The starting design is a 65-residue minibinder that lays its second helix across an isochorismatase from Pseudomonadota, with the first helix contributing at the edge.

Target: MLLDAQRSVLIVIDLQEKLVPAIDKGDDVVANAGKLLEGAGRLGVPVIVSEQYPKGLGLTVDDIASKLPNESKTIAKLTFSAARSEDFRRDLSALRGRGRDQMVICGTETHVCVLQTVADLLAEDLPVYLVTDASGSRAEPNRRAGVERMAGLGAQCVTSEMVLFEWLEAAGSDDFKELSKLIK

Starting binder: MRRRSSTREERERRREELLDEAEAILDGMDPKTAVSYTYQLQQALARDDNEALEELLEEWRRLRR

Folding the sequences together gives this model.
């Protein structure tokens, strides 16, 4: 199923001040997640952000936090899977009640919090779209194995460009012009 | 009837002291190593007593010597 901006939720996992510097190609991961956030803001896609133990790993990095749409929800967790956080479940349940049933996921670490969150959401029969160029791990072999495992579990692996083009399918010319500047 | 638990207050104060020490140790690590240690720390924090946290920090102090 192609992504629909009216059915999507963007979930940004643990893009935090003390985690991102450890991530292989972490700047690219952040840049691509930033493009997703700009698209979400222009197209009205709600955003949930998770932070793993922020006292230890810091807050969401400025390049992401500054791009969060209004009404975005940020939750702190000690679980690896965000889907096991009560705050996350409450916020997601509210969005699902409004017809938001497409889970677009990015963040870190691909093989830890991202993988475990995706696995839990797929077990609930939710469509999950893993944005592979906006997901990262400290070492590439872990990222690659994480992506392959999530695909085997039924996640749809997409790139940030694929997400933006699918969301824009019915967008007006102004939105297309602005967001196409992010796609190069 | 009001009841006070000095053990609970002592446990919470000790927990904060251990966390302050843990965060100071993490600040001295390179980022990749610090991530692994932080995952260990948060697992110890999921418990409501300090035993796992005490044991973890004792191990960290030994490794940093």
């Amino acid at each position: 199923m192609l992504l629909d901006a009216q059915r999507s939720v963007l979930i940004v996992i643990d893009l935090q001040e003390k985690l991102v510097p450890a991530i292989d190609k972490g700047d690219d991961v952040v840049a691509n997640a930033g493009k997703l956030l700009e698209g979400a803001g222009r197209l009205g896609v709600p955003v949930i952000v998770s932070e793993q133990y922020p006292k230890g790993l810091g807050l969401t990095v400025d390049d992401i936090a500054s791009k969060l749409p209004n009404e975005s929800k940020t939750i702190a967790k000690l679980t690896f899977s965000a889907a096991r956080s009560e705050d996350f479940r409450r916020d997601l349940s509210a969005l699902r009640g409004r017809g938001r049933d497409q889970m677009v996921i990015c963040g870190t670490e691909t093989h830890v919090c991202v993988l475990q969150t995706v696995a839990d959401l797929l077990a609930e029969d939710l469509p999950v779209y893993l944005v592979t160029d906006a997901s990262g791990s400290r070492a590439e072999p872990n990222r690659r194995a994480g992506v392959e495992r999530m695909a085997g579990l039924g996640a749809q692996c997409v790139t940030s460009e694929m997400v933006l083009f699918e969301w824009l399918e019915a967008a007006g010319s102004d939105d297309f012009k602005e967001l196409s500047k992010l796609i190069k | 009837m009001r009841r006070r638990s000095s053990t609970r207050e002592e446990r919470e104060r000790r927990r904060e002291e251990l966390l302050d020490e843990a965060e100071a140790i993490l600040d001295g690590m390179d980022p990749k190593t610090a991530v692994s240690y932080t995952y260990q720390l948060q697992q110890a924090l999921a418990r409501d007593d300090n035993e796992a946290l005490e044991e973890l920090l004792e191990e960290w102090r030994r490794l940093r010597r």

Along that second helix, the binder's P31 and K32 meet the target's A22, while its V35 and S36 reach the target's R138. Further on, the binder faces two target loop aromatics, Y53 and F80. All structures and binding effects here are computed, not measured. Replacements are always in the binder, and each design is compared with its parent, the best so far.

The first design combines T38F, Y39Q and Q42Y. T38 lies against target Y53, G56 and L57, Y39 touches F80 and V112 and hydrogen-bonds to E109, and Q42 hydrogen-bonds to Q52 and the L78 backbone. It ranks far worse. No reliable pose emerges, so the loss cannot be traced to one replacement.

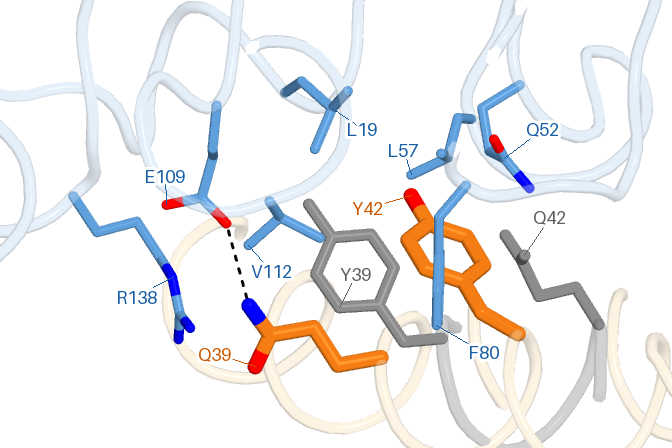
Q42Y and Y39Q near target Q52, F80 and E109, with old side chains gray, new ones orange and target residues blue. These views use one predicted model apiece and draw its polar contacts as dashes; the text goes by what most predictions agree on, which may be fewer bonds.

T38Y revisits that threonine, alongside Q43V at a glutamine touching target F80. The ranking is about level. Y38 keeps the old neighbors and adds hydrogen bonds to target K18 and the G56 backbone, while V43 still meets F80. A large ring can evidently fit at 38.

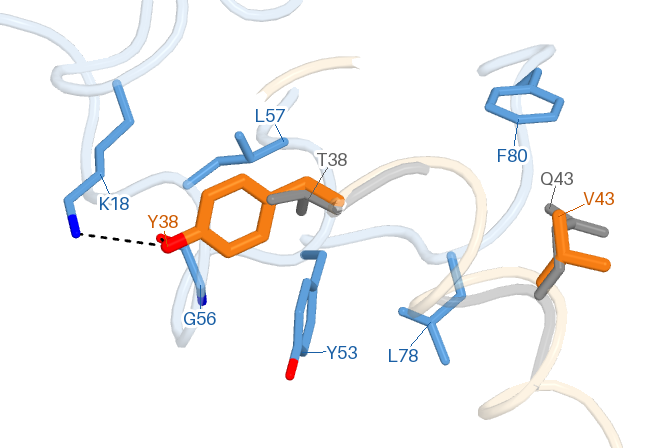
T38Y and Q43V with target K18, Y53, G56 and F80.

E23D shortens a side chain that grazes target K55, and V35R replaces the valine resting on target L19 and R138. This pair comes out far behind in the prediction, without a trustworthy pose. A positive charge beside R138 is a plausible culprit, though untested alone.

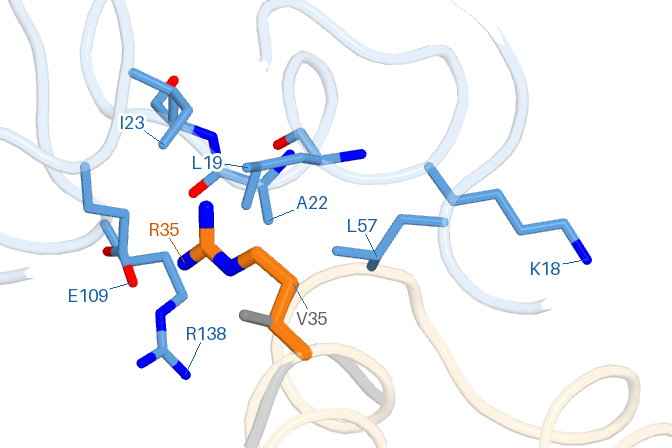
V35R, laid onto the earlier design's pose, near target L19 and R138.

Next come D27E, Y39H and L45I, altering the salt bridge to target K18, the bond to E109 and a contact with Y53. The design ranks much worse and cannot be placed with confidence. Histidine may be too short to do the tyrosine's job, but either other replacement could contribute.

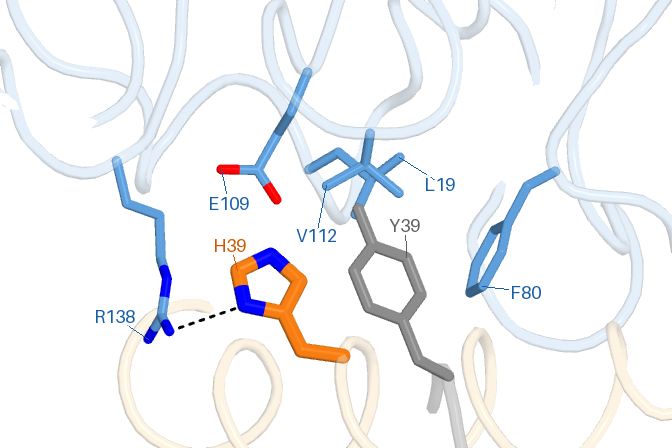
Y39H beside target F80, E109 and V112.

Q43N takes one methylene from the glutamine on target F80. It ranks worse. N43 has no lasting contact, although binder P31 picks up target P21. The shorter polar side chain probably offers the ring too little carbon surface.

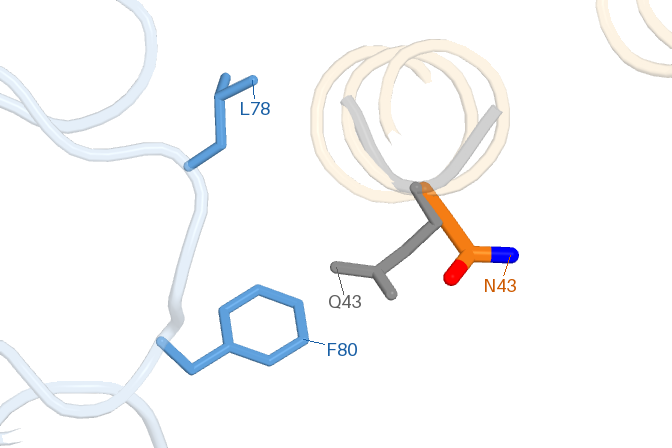
Q43N near target L78 and F80.

L19E changes a first-helix leucine that brushes target Y53, and Y39R swaps out the tyrosine bonded to E109. The result falls behind in the prediction, with an uncertain pose. Arginine could in principle pair with E109, but nothing here shows it doing so.

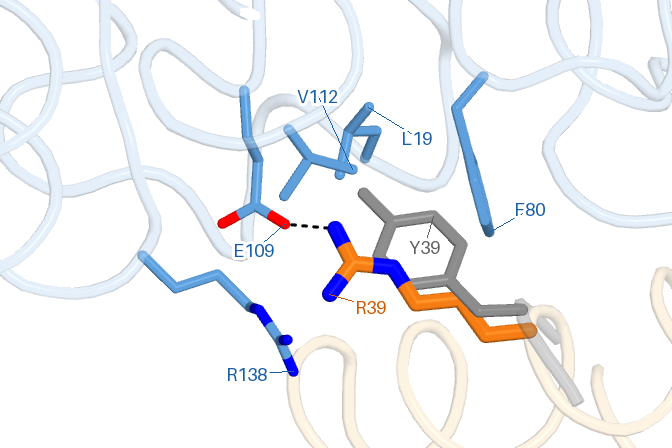
Y39R with target F80, E109 and R138.

K32R is paired with L45N. The lysine touches target A22 and bonds to R138 through its backbone, and the leucine covers Y53. This design ranks worse. R32 keeps its contacts and adds a bond to the R138 backbone, whereas N45 hardly reaches Y53, so lost hydrophobic cover is the likelier cost.

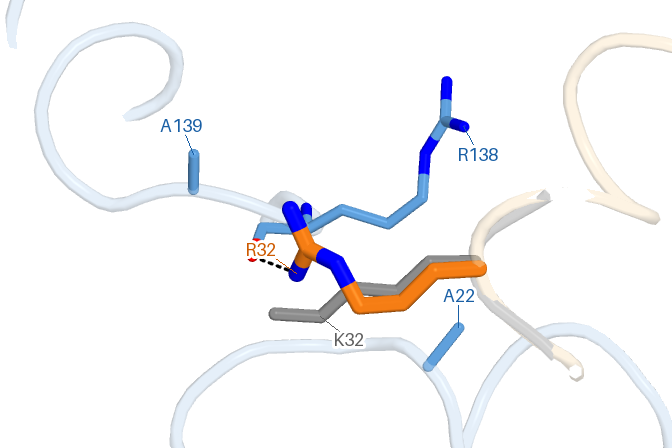
K32R beside target A22, R138 and A139.

L19F enlarges the leucine near target Y53, while Q42M replaces the glutamine bonded to Q52 and L78. Together they come out behind in the prediction. F19 still only skims Y53. M42 keeps the same neighbors but loses the hydrogen bonds, suggesting that this site wants a polar group.

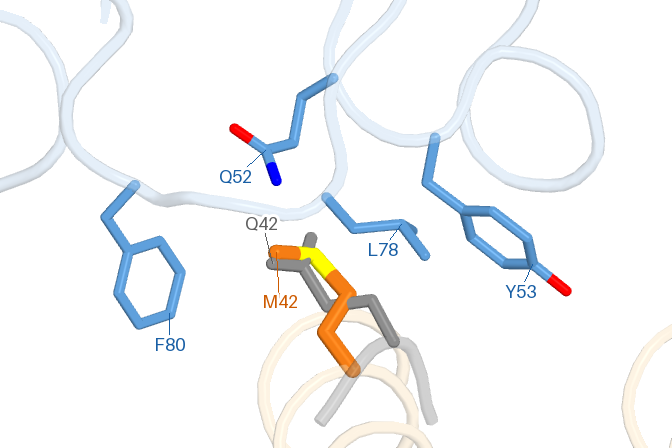
Q42M among target Q52, Y53, L78 and F80.

D27Y and V35W put aromatics in place of the aspartate paired with target K18 and the valine on target L19 and R138. The ranking is far worse, and no dependable pose remains. Tyrosine cannot make the salt bridge and tryptophan may crowd the valine's niche, so either could be responsible.

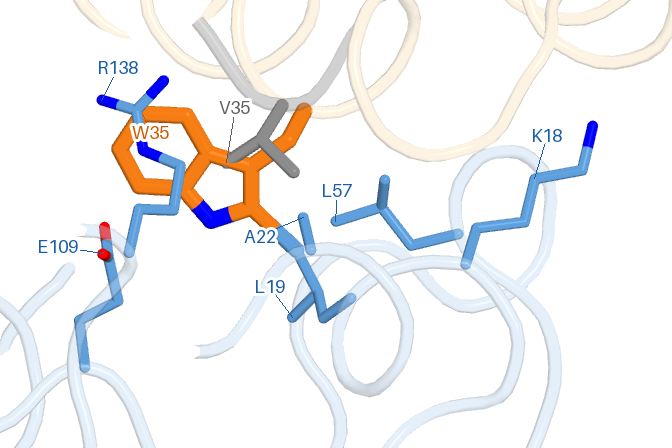
V35W near target L19, A22 and R138.

Q42S shortens the glutamine that sits among target Q52, Y53, L78 and F80. It comes out ahead in the prediction and becomes the parent. Serine keeps the bond to Q52 and the contact with Y53, giving up L78 and F80 in this model, and binder Y39 now also rests against E109. A small polar residue may let the helix settle while still satisfying Q52.

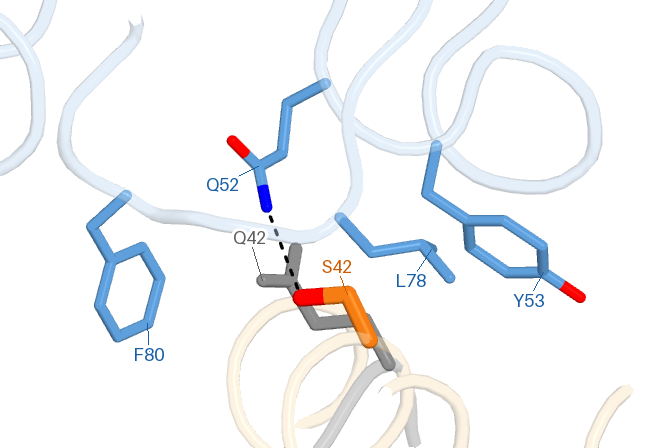
Q42S with target Q52, Y53, L78 and F80.

T38M, L41Y and Q43F then add bulk at two positions touching target Y53 and one touching F80. The design ranks far worse. M38 and Y41 keep their partners, F43 loses F80, and the binder's L19 and P31 gain some contact elsewhere. The combined bulk may shift the helix, but the contacts do not clearly explain so large a drop.

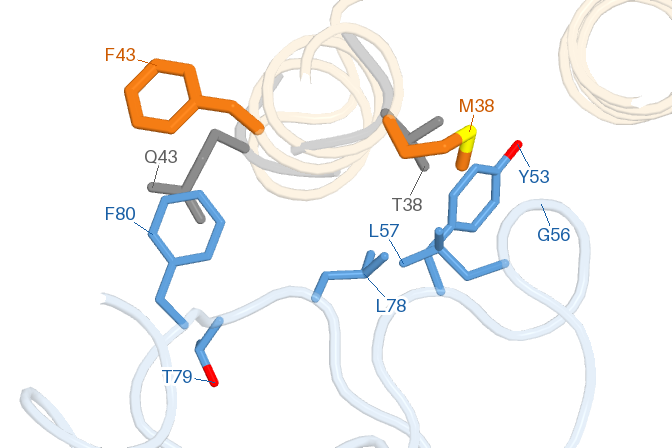
T38M and Q43F near target Y53, L57 and F80.

L19N, S36G and T38A change the leucine skimming target Y53, the serine bonded to R138 and the threonine on Y53, G56 and L57. This set ranks better, and all three carry forward. N19 hydrogen-bonds to Y53 and touches K55, while binder D20 and E23 form salt bridges with K55. G36 gives up its bond, and A38 retains Y53 and L57. Smaller residues may let the first helix engage, though the credit cannot be divided.

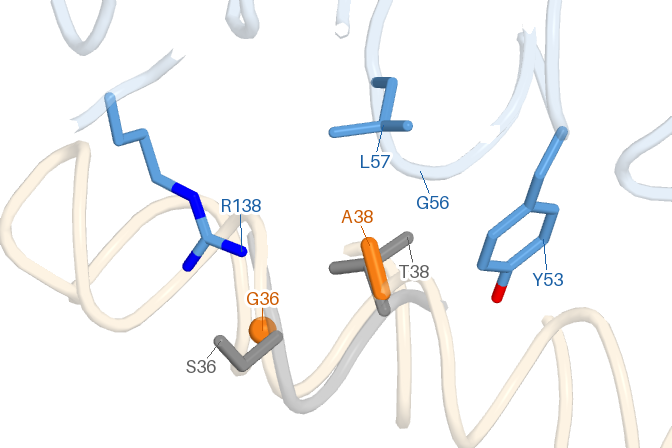
T38A and S36G with target Y53, G56, L57 and R138.

Y39L, on its own, replaces the tyrosine that spans target F80, E109 and V112. It ranks worse. Leucine holds only F80, and added contact between binder N19 and target Y53 does not compensate. The ring's reach and its hydroxyl probably both matter.

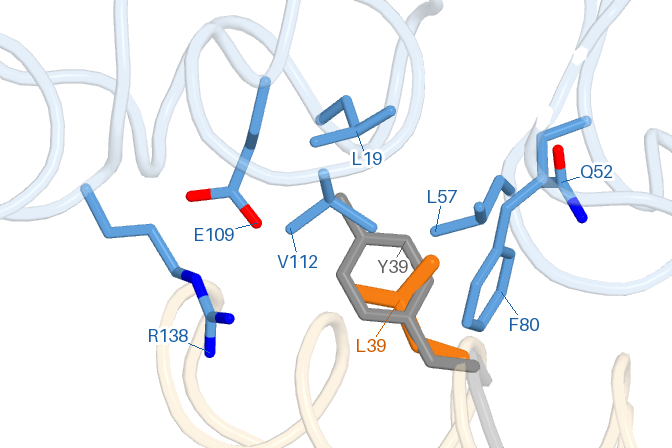
Y39L beside target F80, E109 and V112.

L41V trims a leucine on target Y53, and A46E extends an alanine touching L78. The pair comes out ahead in the prediction and is kept. V41 still meets Y53, while E46 lies along both L78 and T79. No salt bridge appears, so any benefit from the glutamate probably reflects its length.

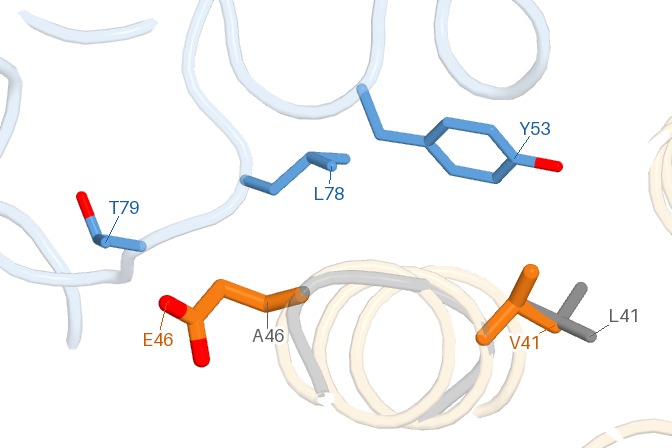
A46E and L41V with target Y53, L78 and T79.

R13A removes a first-helix arginine with no stable target contact. The ranking is essentially unchanged, and the parent stays. Alanine makes no contact either, as expected away from the interface.

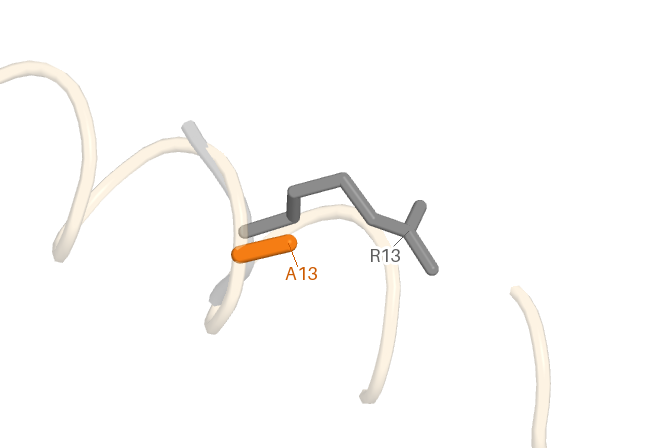
R13A, with no target residue close enough to draw.

P31K replaces the proline against target P21 and A22. It ranks about even and is not adopted. Lysine touches the same residues, presumably through its aliphatic stem.

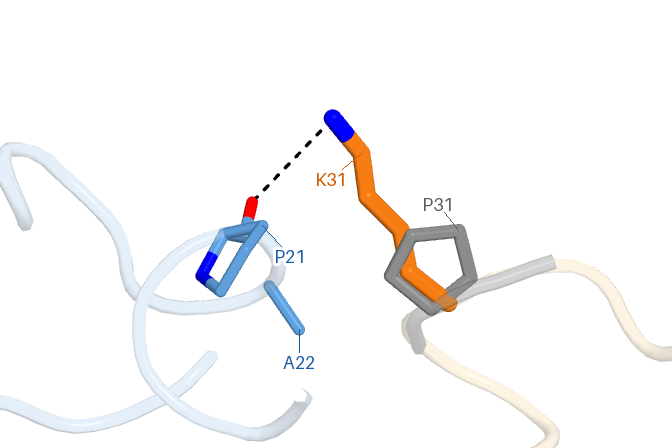
P31K beside target P21 and A22.

R4E reverses a charge in a binder loop that has no regular contact with the target. The prediction stays level, so the parent stands. Glutamate finds no partner either.

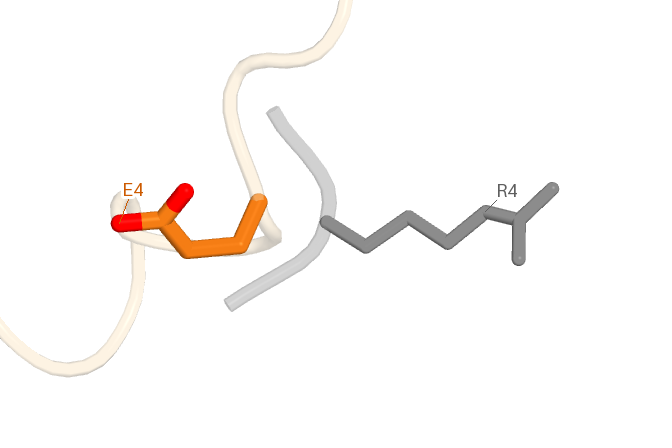
R4E, with the old binder laid onto the new pose and no target residue close enough to draw.

The best design therefore carries L19N, S36G, T38A, L41V, Q42S and A46E. It ranks far better than the start, with a confidently predicted interface in which S42 also reaches the target's L78 backbone.

Final binder: MRRRSSTREERERRREELNDEAEAILDGMDPKTAVGYAYQVSQALERDDNEALEELLEEWRRLRR

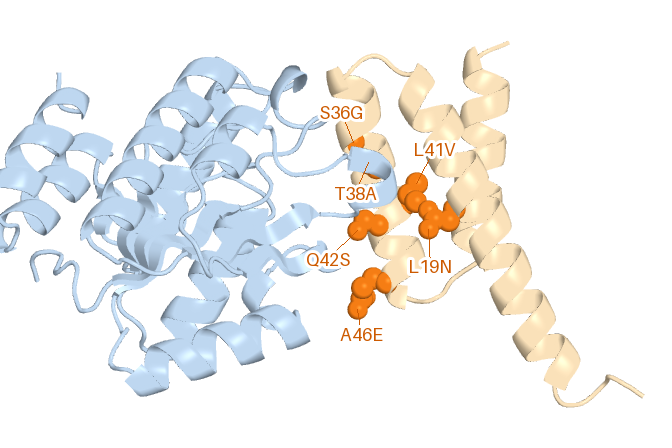
The final complex, target pale blue and binder pale orange, with side chains changed from the start as orange spheres.

For this target, the predictions favor a tyrosine at binder position 39, spanning F80 and V112 and bonding to E109, and a small polar residue at 42 to meet Q52. Target Y53 is best covered by modest hydrophobic side chains at 38, 41 and 45, with an asparagine at 19 bonding to it. Acidic residues at 20, 23 and 27 complement the target's K55 and K18. Valine at 35 and the backbone at 32 hold target R138, while 43 and 46 need enough carbon surface to meet F80 and L78. Positions 4, 13 and 31 tolerate the replacements tried.

The predictions disfavor replacing Y39 or shortening 43 to asparagine. Less certainly, since these came in combination, they argue against bulk or positive charge at 35, methionine or tyrosine at 42, a polar residue at 45, and several large side chains added to the second helix at once.